Editing a minibinder against tRNA(adenine(34)) deaminase

The target was tRNA(adenine(34)) deaminase from Alphaproteobacteria.

Target sequence: MTEHQDFMRQALTLGEAADKEGDMGVGAVIVRDGKVIGRGRNRMHSRRDPLIHAETDAIADACKALDTDDLSGSTLYTTMEPCPMCAGAMMNAKIGHWVLGGRFKAVGRRYGDYSVETFLKFVDANIEVTTGILPDECQALRNRYYARR

Starting binder: MRRKRDKIIAEITVKIPYSSVDSAEELRDKVEDFARELVEEPGRPDVHYEITIRQKNGELEIEIRLYGENPEDFEISEELEELMERAKRELSR

Here is the predicted structure of the unmutated complex.
């Protein structure tokens, strides 16, 4: 198990908690200097707030814990490809390394042809993107949400 | 309980001009297809891939790493070497 897989499993645990509450099974952790500085999970249905995705929840958690709005030098692990809202939030927080588990193409076309890669090319951003980290497990967790519908 | 760390078995790194990328989505799909093909060639279920893409100074650095538990028992076959060289050529075009 690699270091990326280790942190992604921590994100998966948060995603499992979201799934048990009837939210989308998506979790995220933010890591800086080898330490988890923020944790988040989708809370959209349980909190009745469409802005609380795993990524935005983790950013809020890290920023509150560190009393900052700047997460430079950090890596965000998310079990699912960030939507356009979350991609923007991650850029605003200055998170320069994004590690993704699952992808939107496996769950339909909610955001059309959007992908992290098309977004980053569109905004011409210097963001490092790592993929291939537990993709099947991350995708399976997310797919449970749709199976319940 | 003791935790095992997977180690790098094989690695491809390619640098291309960012200006040469017509479609970010097509590049992503092409890189993922090569990575999947590379991980299937060893025939070992413990082998997995990681892809990292970095942008710096107008270039994209594309890195595909294969990982496994016991790299000392792993031999790179001629078929895997050929796939790795093909991936480097195709990603450099």
């Amino acid at each position: 198990m690699t270091e990326h897989q280790d942190f992604m499993r921590q994100a998966l645990t948060l995603g499992e908690a979201a799934d048990k509450e009837g939210d989308m099974g998506v979790g995220a952790v933010i890591v800086r200097d080898g330490k988890v500085i923020g944790r988040g999970r989708n809370r959209m249905h349980s909190r009745r707030d469409p802005l609380i995705h795993a990524e935005t929840d983790a950013i809020a958690d890290a920023c509150k814990a560190l009393d900052t709005d700047d997460l430079s030098g950090s890596t965000l692990y998310t079990t699912m490809e960030p939507c356009p809202m979350c991609a923007g939030a991650m850029m605003n927080a200055k998170i320069g390394h994004w590690v993704l588990g699952g992808r939107f193409k496996a769950v339909g076309r909610r955001y059309g042809d959007y992908s992290v890669e098309t977004f980053l090319k569109f905004v011409d951003a210097n963001i490092e993107v790592t993929t291939g980290i537990l993709p099947d497990e991350c995708q399976a967790l997310r797919n449970r949400y749709y199976a319940r519908r | 309980m003791r935790r095992k760390r997977d180690k790098i078995i094989a690695e491809i790194t390619v640098k291309i001009p960012y200006s040469s990328v017509d479609s970010a989505e097509e590049l992503r799909d092409k890189v993922e297809d090569f990575a999947r093909e590379l991980v299937e060639e060893p025939g070992r279920p413990d082998v997995h891939y990681e892809i990292t893409i970095r942008q710096k100074n107008g270039e994209l650095e594309i890195e595909i790493r294969l990982y496994g538990e016991n790299p000392e028992d792993f031999e790179i076959s001629e078929e895997l070497e050929e796939l790795m060289e093909r991936a480097k050529r195709e990603l450099s075009r």

The structures and binding effects described here, however plausible, were computed and not measured.

The first candidate combined R to Q at position 3, A to E at position 24 and I to L at position 53, which seemed inconsequential for predicted binding. Binder residue 3 lost its salt bridge to target D6, while E24, in the first helix, formed one with target K121. On the second strand, L53 kept the backbone hydrogen bond to target V129 and added packing against target E117. Gains and losses may have cancelled, and the starting design remained the baseline.

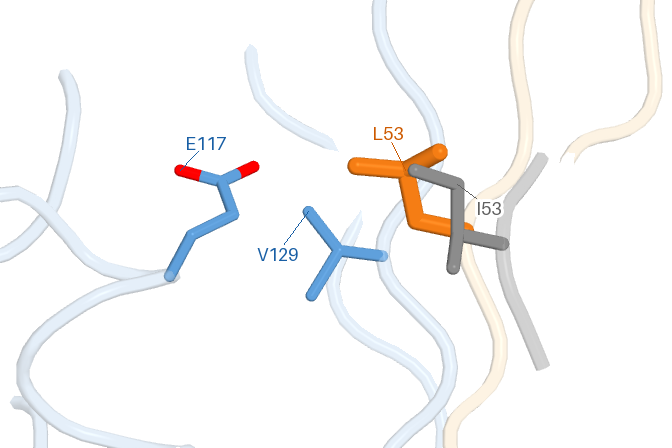
I to L at position 53, with the old side chain gray, the new one orange, and target E117 and V129 blue. Here and below, any dashes link polar atoms that lie close in one sampled model; the discussion ignores those that don't recur across predictions.

Next came E to Q at position 50 and I to F at position 53, and the resulting binder was predicted to be tighter. Q50 gave up a hydrogen bond to target T2 and lay against target T130 as well as I133, a patch that may suit a neutral amide better than a carboxylate. F53 simply kept the backbone pairing. Neither edit could be credited alone, and both entered the baseline.

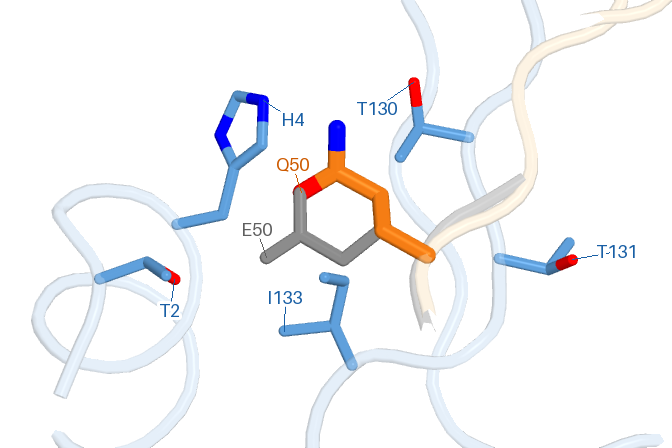
E to Q at position 50, with target T2, T130 and I133.

Y to F at position 49 with K to Q at position 56, both in the second strand, disfavored modelled binding. Either ring at 49 rested on target G132, and either side chain at 56 only grazed target N126. The contacts did not explain the loss, and the baseline stood.

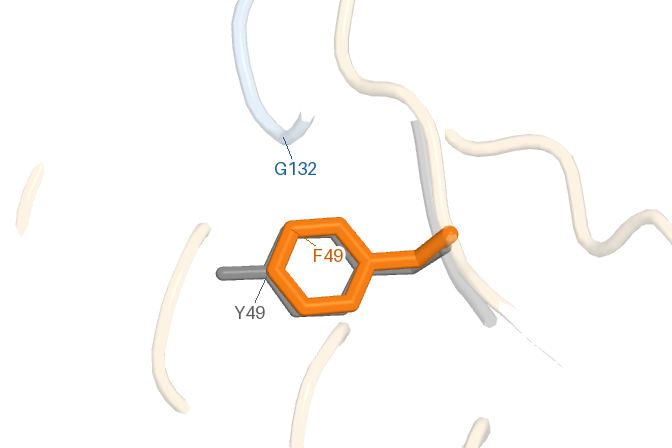
Y to F at position 49, beside target G132.

Placed in the baseline, Q to N at position 50 and R to H at position 54 seemed strongly unfavorable to predicted binding. N50 retained the packing on target T130 and I133. H54 gained a hydrogen bond to target N126 but lost the salt bridge to target E128. A short, mostly neutral histidine was plausibly a poor substitute for arginine beside that acid. Both edits were dropped.

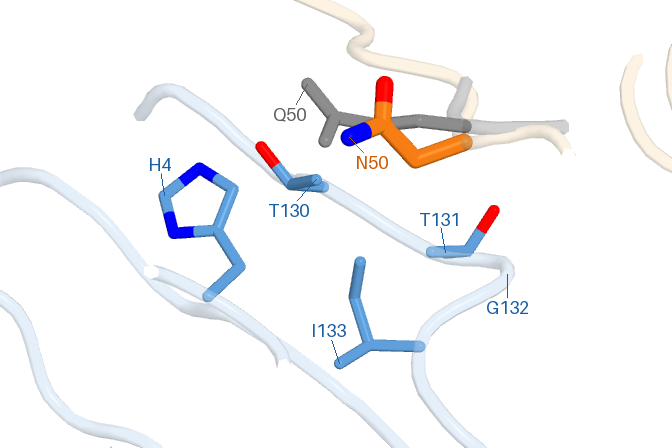
Q to N at position 50, with target H4 and T130 through I133.

The next candidate carried R to V at position 3 and T to H at position 52, and it was computed to bind far more loosely. Binder R3 had only brushed target M1, so valine had little to lose there. H52 still hydrogen-bonded to target T130 but no longer packed against target E128, and binder Q50 came away from T130. The larger ring may have crowded this face of the strand. Neither edit was kept.

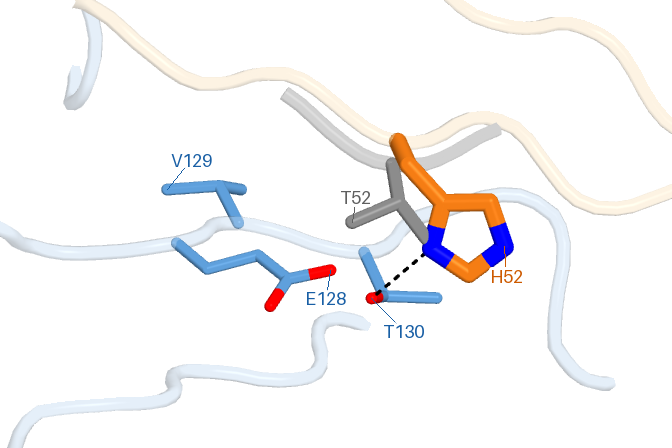
T to H at position 52, with target E128, V129 and T130.

E to V at position 32, R to Y at position 54 and Q to I at position 55 together heavily disfavored predicted binding. Helix residue 32 had hardly reached the target. Y54 offered target E128 a hydrogen bond in place of the salt bridge, and I55 had no amide to bond with the backbone of target A125. This discarded candidate again suggested that the charge at 54 mattered, without isolating it.

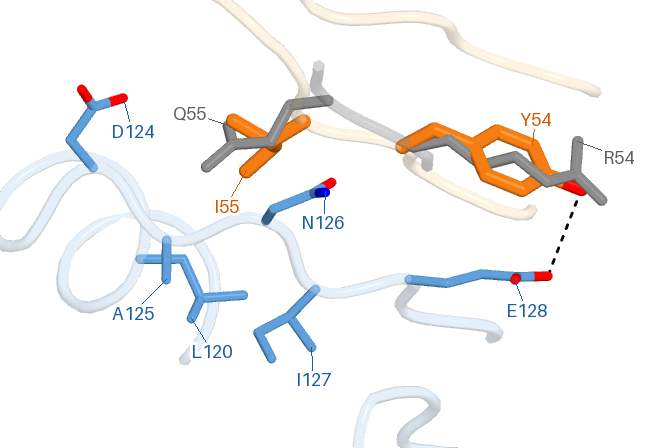
Q to I at position 55 and R to Y at position 54, with target L120 and D124 through E128.

It seemed that V to A at position 21 and Q to D at position 55 were unfavorable to modelled binding. Loop residue 21 exchanged its backbone hydrogen bond to target K121 for packing on target T118. D55 lost the bond to target A125, perhaps because aspartate is shorter and cannot donate to a backbone carbonyl. The baseline was unchanged.

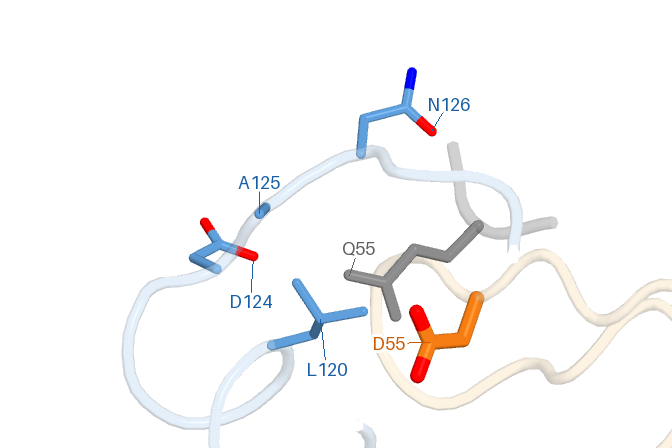
Q to D at position 55, with target L120, D124, A125 and N126.

Y to A at position 18, R to M at position 28 and Y to W at position 67 were evaluated together, and the binder was predicted to be about as tight as the baseline. M28 kept its packing on target E117 and removed a positive charge near target R103. A18 met target K121 through its backbone instead of by packing, and third-strand residue 67 shifted from target T2 to Q5. Any relief of repulsion may have been offset, since binder R5 lost its salt bridge to target D6. The edits were not retained.

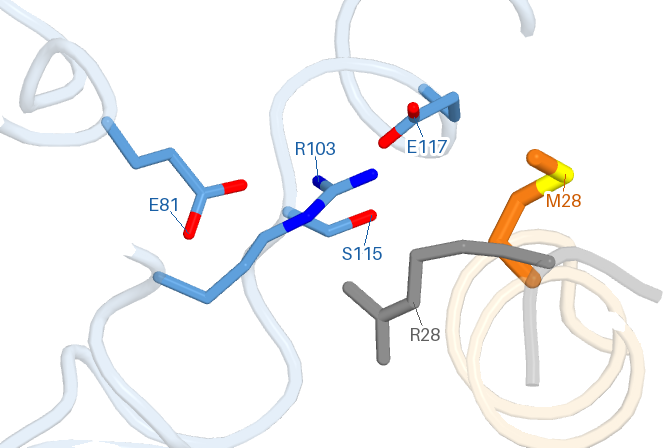
R to M at position 28, with target E81, R103, S115 and E117.

R to Y at position 3, T to I at position 52 and F to K at position 53 disfavored computed binding and were left behind. Y3 made no lasting contact, and I52 lacked the hydroxyl that had bonded to target T130. K53 formed a salt bridge with target E117 but also sat near target R103, so repulsion may have eaten into that gain.

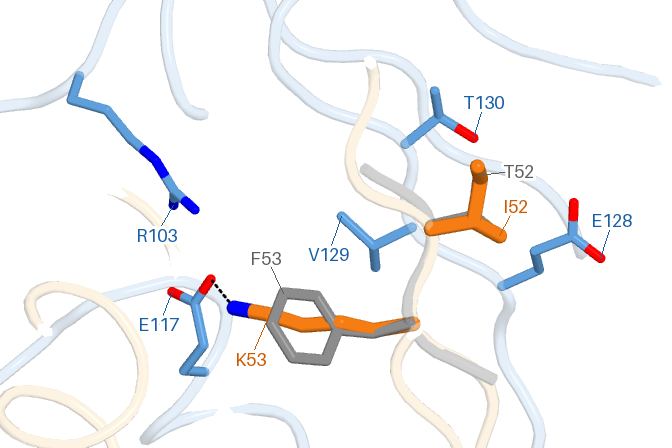
F to K at position 53 and T to I at position 52, with target R103, E117 and E128 through T130.

In the baseline, R to F at position 5 and Q to N at position 55 appeared to make little difference to predicted binding. Loop residue 5 traded its salt bridge to target D6 and hydrogen bond to target M1 for packing across target T2, E3 and D6. The shorter N55 lost the bond to target A125. Either that bond was dispensable or the ring made up for it. The baseline stayed as it was.

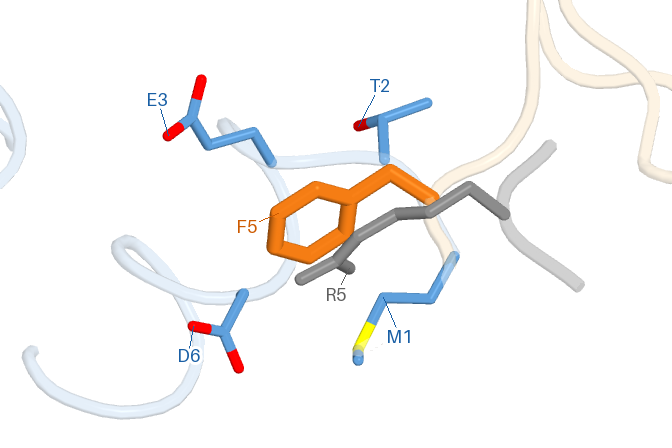
R to F at position 5, with target M1, T2, E3 and D6.

With A to V at position 24 and I to E at position 51, the next candidate was modelled as a looser binder. V24 added packing on target T118, and E51 added a hydrogen bond to target T131 while keeping the backbone pairing. These gains did not account for the result, though partly burying a carboxylate at 51 could have been costly. Both edits were set aside.

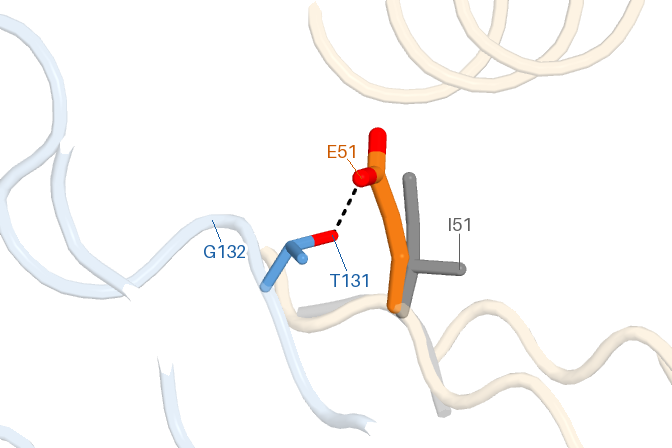
I to E at position 51, with target T131 and G132.

H to N at position 48 and I to L at position 51, within the binding strand, disfavored predicted binding. N48 lost the hydrogen bond to target Q5, while L51 stayed paired with target T131. Both replacements tried at 51 removed a beta-branched side chain, a type that suits strands, but neither was tested alone. The baseline held.

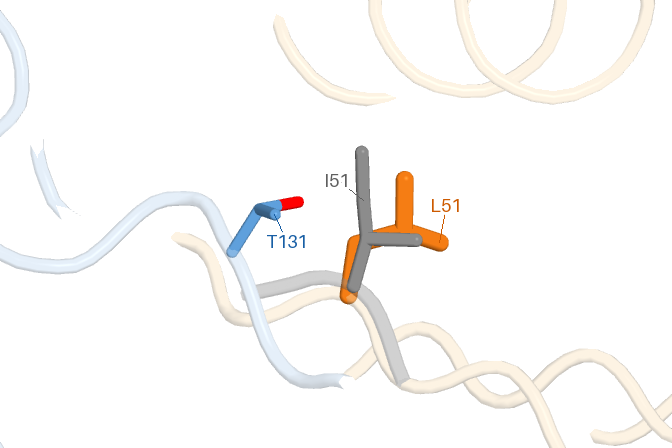
I to L at position 51, beside target T131.

It seemed that A to P at position 24, N to D at position 57 and E to A at position 82 were favorable to computed binding. Where alanine had touched only target E117, P24 lay against target E117, T118 and K121. Its compact, rigid ring may have fitted that helical surface well. Neither loop residue 57 nor second-helix residue 82 held a stable contact before or after, though indirect effects remained possible. All three edits joined the baseline.

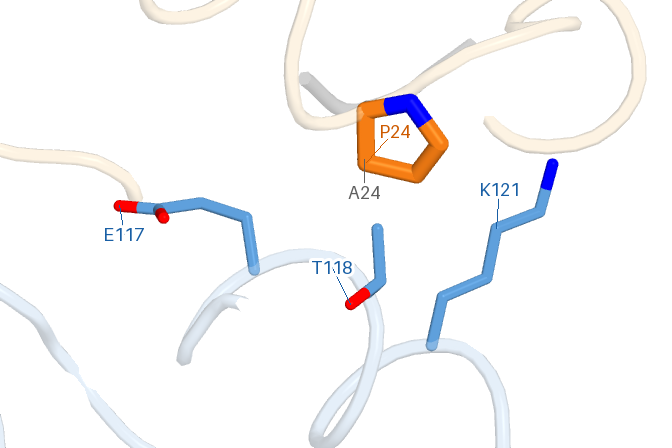
A to P at position 24, with target E117, T118 and K121.

R to Y at position 5 and Y to L at position 18 were then evaluated, and the binder was predicted to be tighter. Y5 gave up arginine's salt bridge but spread over target M1, T2, E3 and D6 and hydrogen-bonded to that aspartate, which phenylalanine's side chain could not do. L18 kept the packing on target K121 without the backbone hydrogen bond. Binder Q55 gained a bond to the backbone of target L120, while binder H48 lost its bond to target Q5, evidently not an essential one. The pair was carried forward.

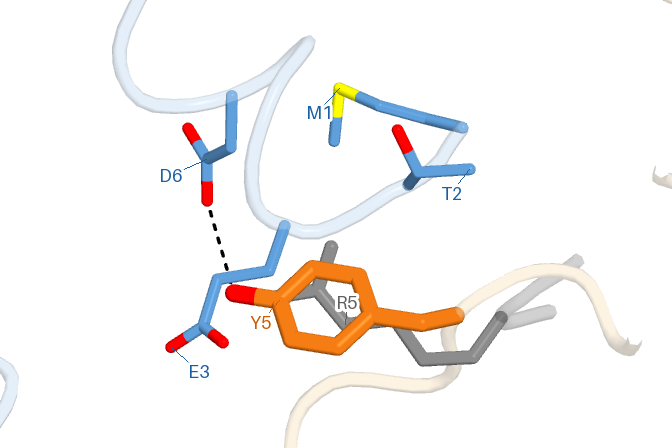
R to Y at position 5, with target M1, T2, E3 and D6.

Y to L at position 5 together with Y to L at position 49 strongly disfavored modelled binding. L5 merely skimmed the target's first three residues and lost the bond to target D6, and L49 scarcely reached target G132. Binder F53 and Q55 also lost packing on target E117 and L120, respectively. Leucine apparently could not cover the surfaces that the flat rings had, and neither edit was adopted.

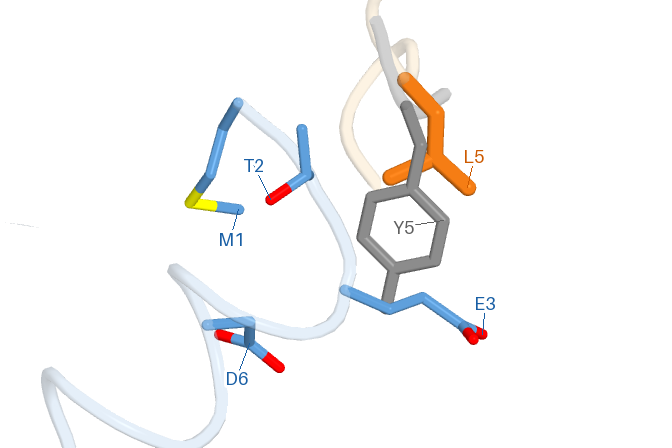
Y to L at position 5, with target M1, T2, E3 and D6.

The best design overall carried Y5, L18, P24, Q50, F53, D57 and A82, and was predicted to bind far better than the start, with a confidently modelled interface.

Final binder: MRRKYDKIIAEITVKIPLSSVDSPEELRDKVEDFARELVEEPGRPDVHYQITFRQKDGELEIEIRLYGENPEDFEISEELEALMERAKRELSR

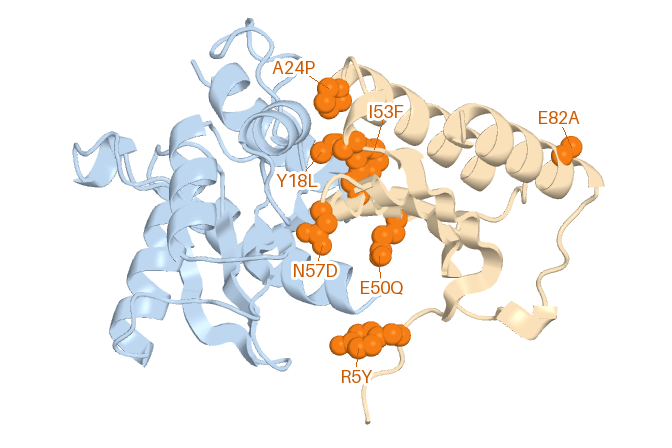
The whole final complex, with the target pale blue, the binder pale orange and the side chains that differ from the start as orange spheres.

Taken together, the predictions favored a binder strand that paired its backbone at positions 51, 53 and 55 with target T131, V129 and I127. Along it they preferred tyrosine at 49, glutamine at 50, isoleucine at 51, threonine at 52 for target T130, a hydrophobic residue at 53, arginine at 54 for target E128, and an amide at 55. Away from the strand, they favored tyrosine at 5 against the target's N-terminus, and nonpolar packing from L18 and P24 on the target helix bearing K121.

The predictions argued against losing the positive charge at 54, putting a charge at 51, 53 or 55, enlarging residue 52, or replacing the rings at 5 and 49 with leucine. Since every candidate combined edits, each of these single-position preferences remained an inference.